# Side-chain swaps in a minibinder against a Nostocales acyl-CoA thioesterase

The starting design was a 72-residue minibinder that laid its second strand along a strand of the target, an acyl-CoA thioesterase from Nostocales. All structures and binding effects here, however plausible, were computed and not measured.

Target sequence: MKKICLDLEIYTYQIDFVGHVNNSVYQQWMEIGRTKLLEAVGMPIHAIAERGFVPILVQTNITYKNPLYLGDRVRLDLWLSELRAASAILDFRFFNGDNTLVAEAQQKGLFIDRETKRPRRLQTEERELFSPYVVSEFSANSNRETARV

Starting binder: SRADLAMFFKRFELVTVSATLEKNEDDYWTYNQNNALIFYDDDGKIDFGVFLDEDGGFADLENEDAVRAYLQ

This is the structural model for those sequences.
Amino acid sequence: MKKICLDLEIYTYQIDFVGHVNNSVYQQWMEIGRTKLLEAVGMPIHAIAERGFVPILVQTNITYKNPLYLGDRVRLDLWLSELRAASAILDFRFFNGDNTLVAEAQQKGLFIDRETKRPRRLQTEERELFSPYVVSEFSANSNRETARV
Amino acid sequence: SRADLAMFFKRFELVTVSATLEKNEDDYWTYNQNNALIFYDDDGKIDFGVFLDEDGGFADLENEDAVRAYLQ
Repeated sequence: MKKICLDLEIYTYQIDFVGHVNNSVYQQWMEIGRTKLLEAVGMPIHAIAERGFVPILVQTNITYKNPLYLGDRVRLDLWLSELRAASAILDFRFFNGDNTLVAEAQQKGLFIDRETKRPRRLQTEERELFSPYVVSEFSANSNRETARV
Repeated sequence: SRADLAMFFKRFELVTVSATLEKNEDDYWTYNQNNALIFYDDDGKIDFGVFLDEDGGFADLENEDAVRAYLQ
């Protein structure tokens, strides 16, 4: 399973009055990550509608575990934890320069047919483009290790 | 075409159903946002909607009454 890995910079305009990175900045970082994922699978965001569908983000969850400060290094890892017929779930992990997990997030999106405006099933070829970034069945079944013979 | 894409975005609305920032069971701040897609007909009336259900599937809101009930 591949991940999108980004090294991100912290700038003064991203800092709140107590010296922490604003929560809204994490949203912007996740958008950058989603953009890079789409590029990596050959579906760049500026051209994806030509394939007949539009990805729309409908759910976001972020858990903040440790603050980020001006001067910290930031790494973002993201992948697809699930690829369903017409939807996807992305997992995000944010790390500081000490490799400490500072935040984790999940986003859920729908693939909407441009003409019908309904959820659109991904074609086999499209699913294959995403597949390198999807958590493998083996990894997803790790909690069943004691049940395997 | 670009004109077709502009018409697509003109006839739908991404509506925030909930947005919360609360401490979870482990005392971490957790932000949650849920949105629904609402589509309008050519007369500007609510036509239907789409959302992700709690199990991560998607569901249709088949008509105006269903959309309005969901958004309450």

Binder residues Trp29, Tyr31, Gln33 and Asn35 made backbone hydrogen bonds to target Tyr64, Ile62, Thr60 and Val58. Hydrophobic side chains from the binder's first helix and its sheet covered target Val54, Ile56, Ile112 and Pro119.

Each round was built on the current lead, the best design up to that point. Residues below are the binder's unless marked as the target's.

## The paired strand and the helix

Round 1 swapped asparagine 34, which hydrogen-bonded to target Gln59, to serine. Predicted binding strength seemed level with the starting design, which stayed the lead. Serine made the same bond, so a shorter polar group apparently sufficed.

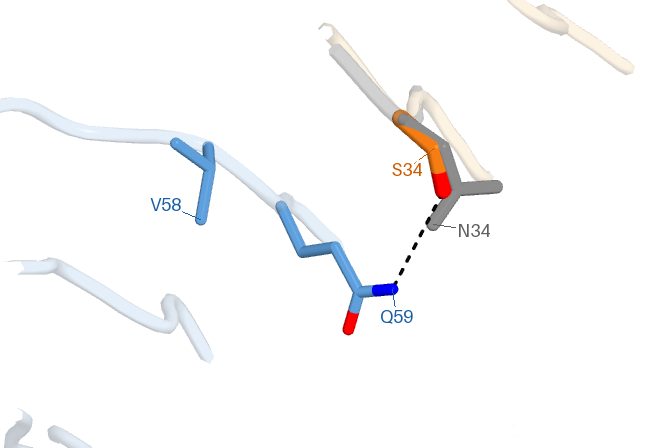
Asparagine 34 to serine beside target Val58 and Gln59, with the old side chain gray, the new one orange and target residues blue. Here and below, any dashes link polar atoms that lie close in one sampled model; the discussion ignores those that don't recur across predictions.

Round 2 combined phenylalanine 8 to glutamate with leucine 14 to phenylalanine. Phe8, on the helix, lay against target Val54, Ile112, Arg114 and Lys117, and Leu14, on the first strand, against target Ile56. The computed consequence was weakened binding, and both swaps were dropped. Glu8 formed a salt bridge to target Arg114 but lost the other partners, Phe14 only grazed target Leu57, and Leu37 left target Ile112. Lost hydrophobic contact was a likely cause, though this round could not apportion it.

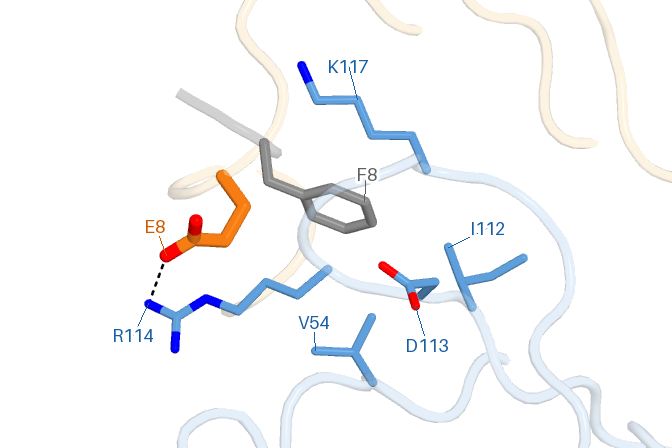
Phenylalanine 8 to glutamate, with target Val54, Ile112, Arg114 and Lys117.

Round 3 changed asparagine 34, the partner of target Gln59, to glutamine. The variant was predicted to preserve affinity and was not kept. The hydrogen bond survived again, although Phe58 lost target Ala86. Position 34 seemed tolerant of polar side chains of different lengths.

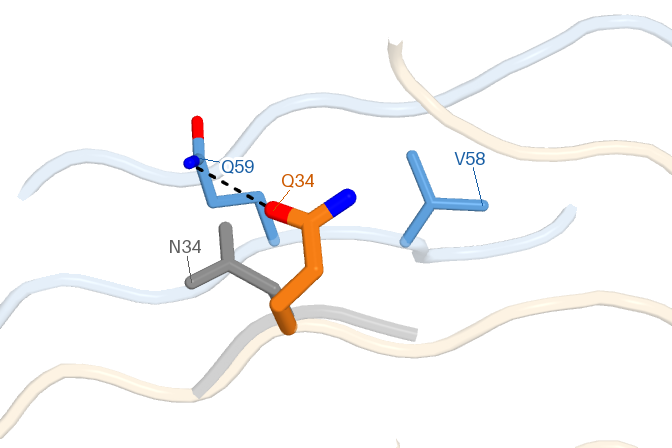
Asparagine 34 to glutamine, with target Val58 and Gln59.

## Across the sheet and its neighbouring helix

Round 4 swapped aspartate 60, a fourth-strand residue that just brushed target Arg118 and Pro119, to valine. This sequence was modelled to bind more tightly and became the current lead. Val60 itself only skimmed target Arg118, but Glu62 gained a salt bridge to that arginine, while Phe58 lost target Leu110. Valine favors strands, so it may have helped indirectly by settling this segment.

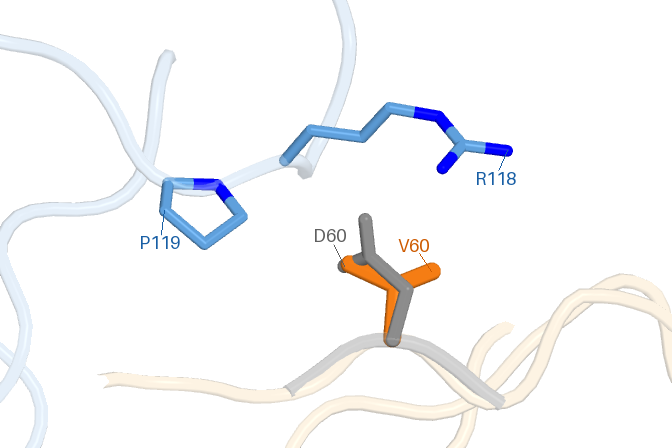
Aspartate 60 to valine, with target Arg118 and Pro119.

Round 5 tried leucine 14 to phenylalanine alone. In the current lead, Leu14 sat at the fringe of target Ile56, Leu57 and Val58. Predicted binding strength came out lower, so leucine stayed. The ring rested on target Ile56, Arg11 reached target Lys117 and Phe58 regained target Leu110, but Leu37 again lost target Ile112. That loss appeared in both Phe14 variants, suggesting that the bulkier ring disturbed nearby packing.

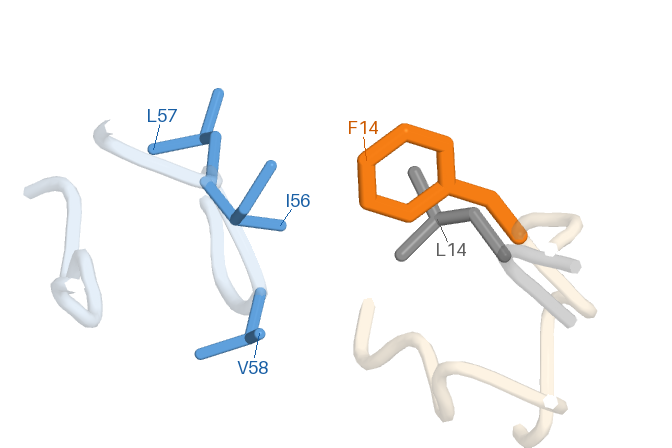
Leucine 14 to phenylalanine, with target Ile56, Leu57 and Val58.

Round 6 changed asparagine 32, which lay against target Asn61 and hydrogen-bonded to it, to arginine. The expected consequence was preserved binding, and the lead stood. Arginine kept the contact without the bond, while Leu52 met target Gln59 and Phe58 met target Leu110. The bond was either dispensable or offset by those gains.

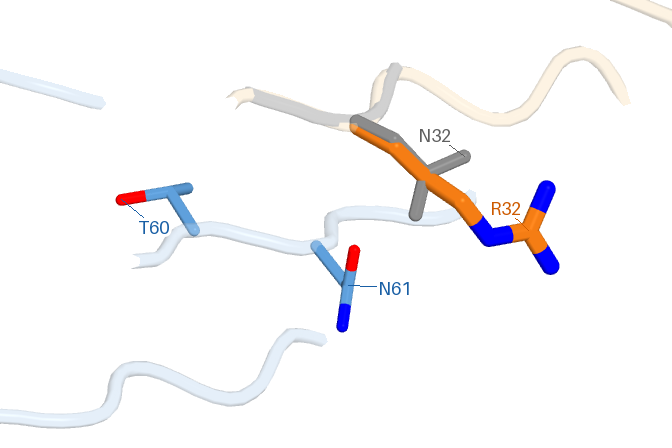
Asparagine 32 to arginine, with target Thr60 and Asn61.

Round 7 paired phenylalanine 8 to methionine with glycine 56 to serine. Phe8 covered target Val54, Ile112, Arg114 and Lys117, while Gly56, on the fourth strand, grazed target Arg84 and Ser87. The pair was computed to be affinity-preserving and was set aside. Met8 contacted target Ala49, Val54 and Arg114, and Ser56 remained peripheral. Asp4 also reached target Ile45, and Leu52 and Glu54 engaged target Gln59. A flexible hydrophobic side chain could apparently stand in for the ring.

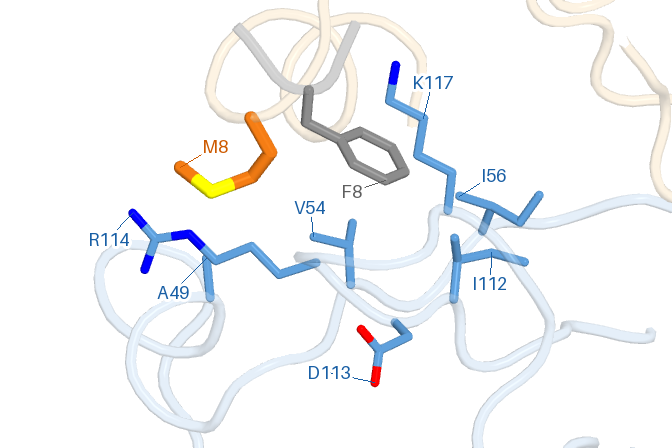
Phenylalanine 8 to methionine, with target residues including Ala49, Val54, Ile112 and Arg114.

Round 8 swapped leucine 21, a first-strand residue with no lasting target contact, to methionine. The sequence was predicted to bind with unchanged tightness, so leucine remained. Methionine reached target Tyr64, but this outlying contact seemed to add little.

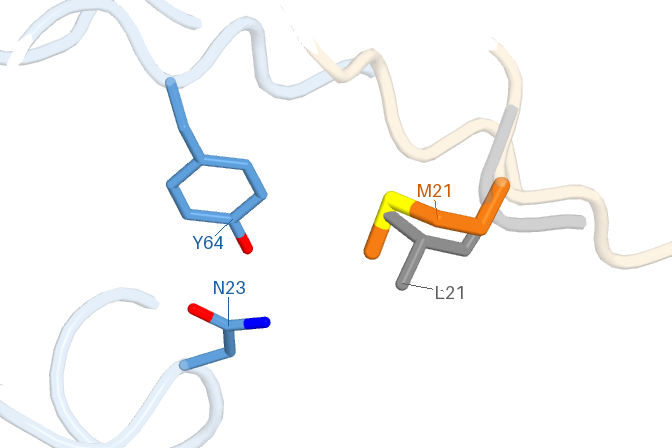
Leucine 21 to methionine, with target Asn23 and Tyr64.

Round 9 combined tyrosine 31 to arginine with phenylalanine 39 to histidine. On the second strand, the old rings leaned on target Ile62 and Lys117, respectively. Modelled binding strength looked level with the current lead, and neither swap was kept. Arg31 lost the side-chain contact but held the backbone bond, and His39 still met target Lys117. Val50 and Phe58 picked up target Leu110, and Val60 target Pro119. The backbone probably mattered most at position 31.

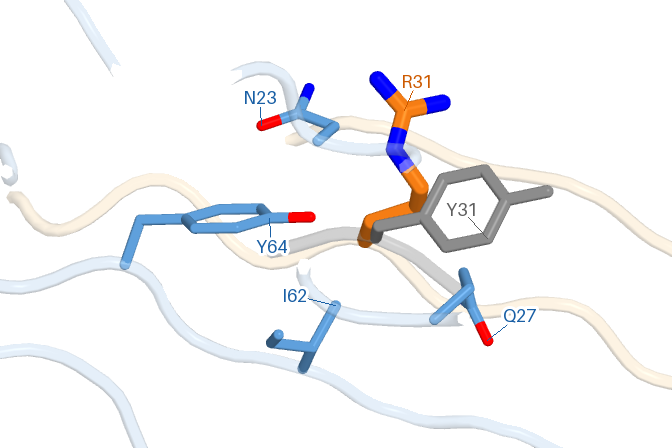
Tyrosine 31 to arginine, with target Asn23, Gln27, Ile62 and Tyr64.

## Around the target's lysines and arginines

Round 10 changed phenylalanine 48, which rested on target Lys117 and Arg118 from the third strand, to histidine. The predicted consequence was strengthened binding, and His48 joined Val60 in the current lead. Histidine kept both contacts and added a hydrogen bond to the backbone of target Lys117. Phe8 also gained target Ile56, and Leu52 target Gln59. A ring able to hydrogen-bond plausibly suited this polar loop better.

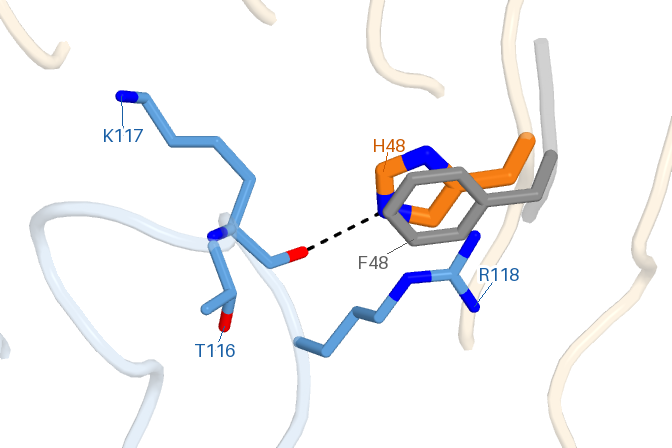
Phenylalanine 48 to histidine, with target Thr116, Lys117 and Arg118.

Round 11 paired asparagine 24 to methionine with aspartate 55 to serine. Asn24, on the first strand, brushed target Thr63, and Asp55, in a loop, made a backbone hydrogen bond to target Arg84. The prediction classed the variant as affinity-preserving, leaving the lead unchanged. Met24 found no stable partner and Phe8 lost target Ile56. Ser55 kept the bond, which presumably did not need an acidic side chain.

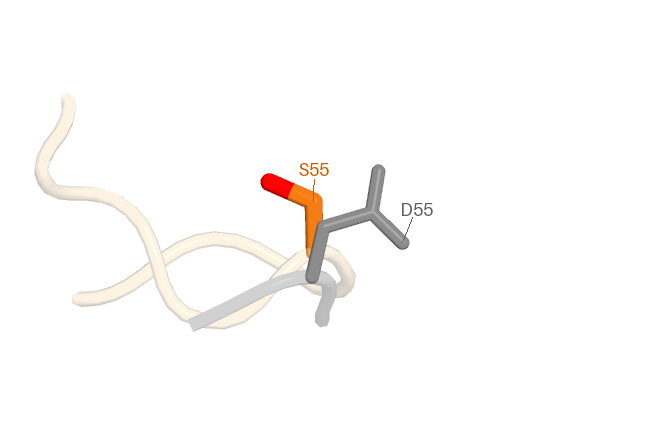
Aspartate 55 to serine, with no target residue near enough to draw.

Round 12 combined tyrosine 28 to glutamate with glutamate 62 to lysine. Tyr28, on the second strand, lay against target Thr63 and Lys65, and Glu62, in a loop, bridged to target Arg118. The sequence was expected to bind just as tightly and was not adopted. Glu28 kept target Thr63 and formed a salt bridge to target Lys65. Lys62 disengaged, but Asp47 took over the bridge to target Arg118, perhaps covering the loss.

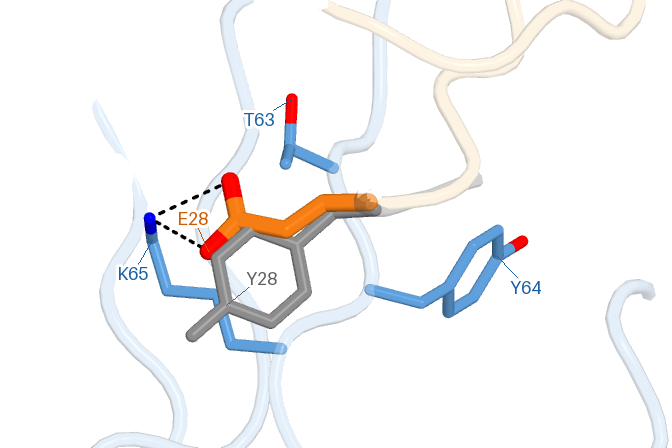
Tyrosine 28 to glutamate, with target Thr63, Tyr64 and Lys65.

## The start of the helix and the sheet's hydrophobic face

Round 13 swapped aspartate 4, a helix residue salt-bridged to target Arg114, to phenylalanine. Computed binding strength seemed level with the current lead, which stayed. Phe4 settled on target Ile45 and Val54, and the neighbouring contacts shifted. Leu5 gained target Ile56, Phe9 gained target Arg114, and Phe8 traded target Ile56, Ile112 and Lys117 for target Ala49. Gains and losses may have cancelled.

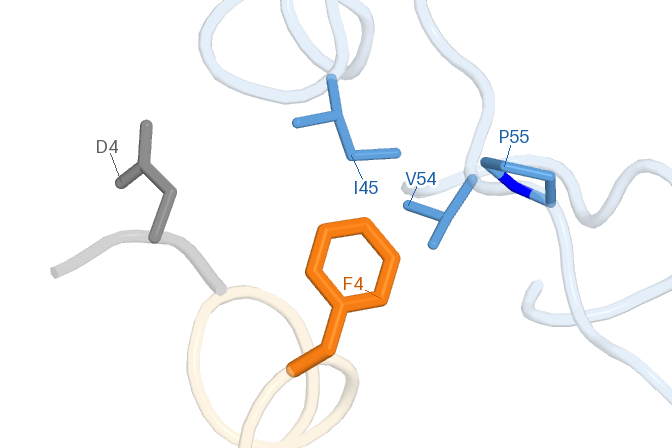
Aspartate 4 to phenylalanine, with the old binder overlaid on the new pose near target Ile45, Val54 and Pro55.

Round 14 changed the same salt-bridging aspartate 4 to glycine. The modelled result was preserved binding, and the swap was not kept. Gly4 had no consistent partner. Leu5, Phe8 and Phe9 gained target Ile56, Ala49 and Ile112, respectively, while Phe8 left target Ile56, Ile112 and Arg114. The salt bridge looked dispensable, perhaps because the helix could repack.

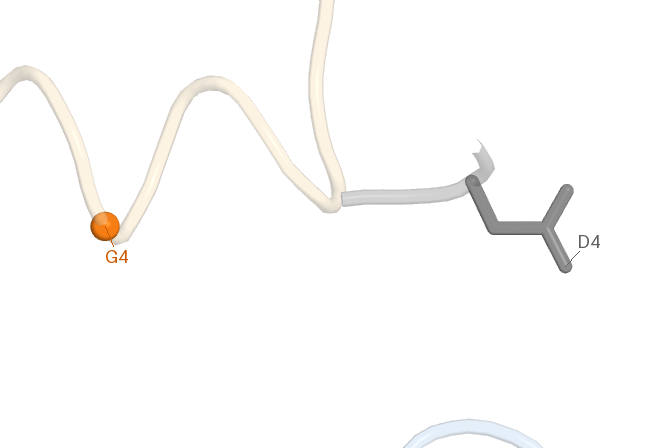
Aspartate 4 to glycine, with the old binder overlaid on the new pose and no target residue near enough to draw.

Round 15 swapped valine 50, which sat on target Pro119 from the third strand, to arginine. The variant was predicted to lower affinity sharply and was rejected. Arg50 still touched the proline but put a positive charge beside target Arg118. Phe8 lost target Ile56 and Lys117, and Asn34 lost its packing against target Gln59, although Arg11 and Phe58 gained contacts. Charge repulsion and extra bulk were the likely causes.

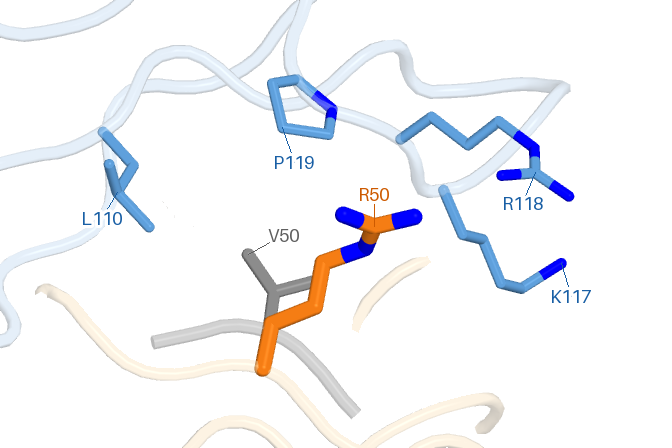
Valine 50 to arginine, with target Leu110, Lys117, Arg118 and Pro119.

Round 16 changed phenylalanine 12, a first-strand residue resting on target Ile56, to tyrosine. The sequence was computed to bind about as tightly, so phenylalanine stayed. Tyrosine made the same contact, and its hydroxyl apparently neither helped nor interfered.

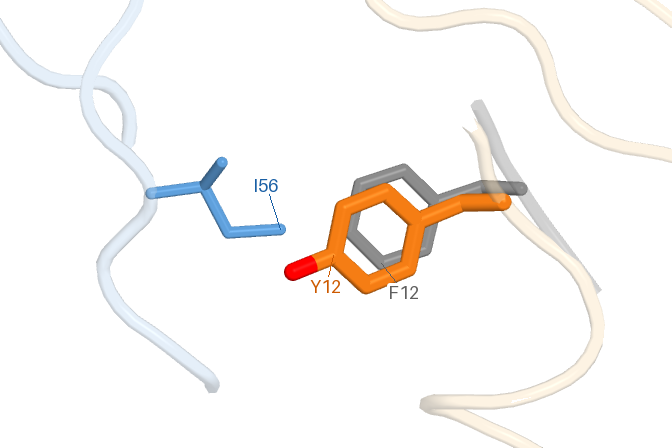
Phenylalanine 12 to tyrosine, with target Ile56.

Round 17 combined aspartate 4 to phenylalanine with phenylalanine 58 to isoleucine. Asp4 bridged to target Arg114, and Phe58, on the fourth strand, lay against target Ala86 and Pro119. The predicted consequence was strengthened binding, and both swaps were kept. Phe4 met target Ile45 and Val54, with the same shifts as in round 13. Ile58 kept the ring's partners and added target Ser87. Since Phe4 alone had been neutral, the gain probably depended on the compact, strand-favoring isoleucine, either by itself or together with Phe4.

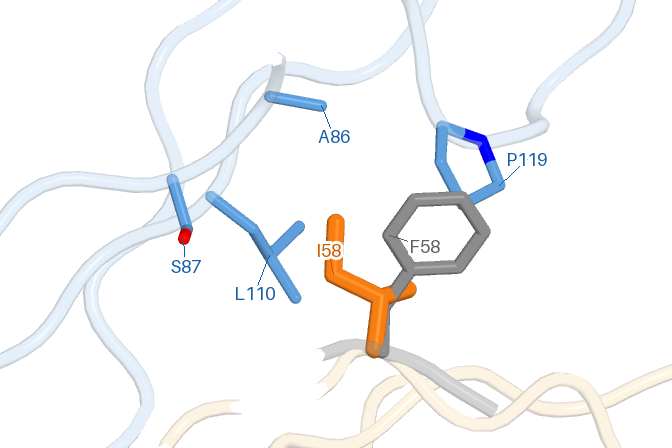
Phenylalanine 58 to isoleucine, with target Ala86, Ser87, Leu110 and Pro119.

## The whole interface

The best design overall carried Phe4, His48, Ile58 and Val60. It was predicted to bind far better than the start, with a confidently modelled interface.

Final binder: SRAFLAMFFKRFELVTVSATLEKNEDDYWTYNQNNALIFYDDDGKIDHGVFLDEDGGIAVLENEDAVRAYLQ

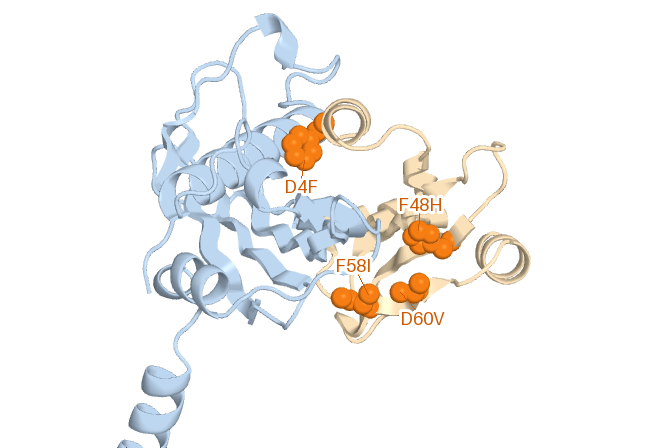
The final complex, with the target pale blue, the binder pale orange and side chains that differ from the start as orange spheres.

The predictions favored a binder whose residues 29 to 35 paired with the target strand from Val58 to Tyr64. Side chains at 28, 31, 32 and 34 tolerated the swaps tried, consistent with the backbone doing much of the work. Beside that strand, they favored hydrophobic cover for target Val54, Ile56 and Ile112, supplied by positions 4, 5, 8, 9, 37 and 39, although position 4 was permissive.

Along the target loop from Lys117 to Pro119, the preferred side chains were a hydrogen-bonding ring at 48 and compact, branched hydrophobics at 50, 58 and 60, with an acidic residue within reach of target Arg118. The choices to avoid, on these predictions, were phenylalanine at 14, possibly a charge at 8 (tested only alongside Phe14), and above all arginine at 50.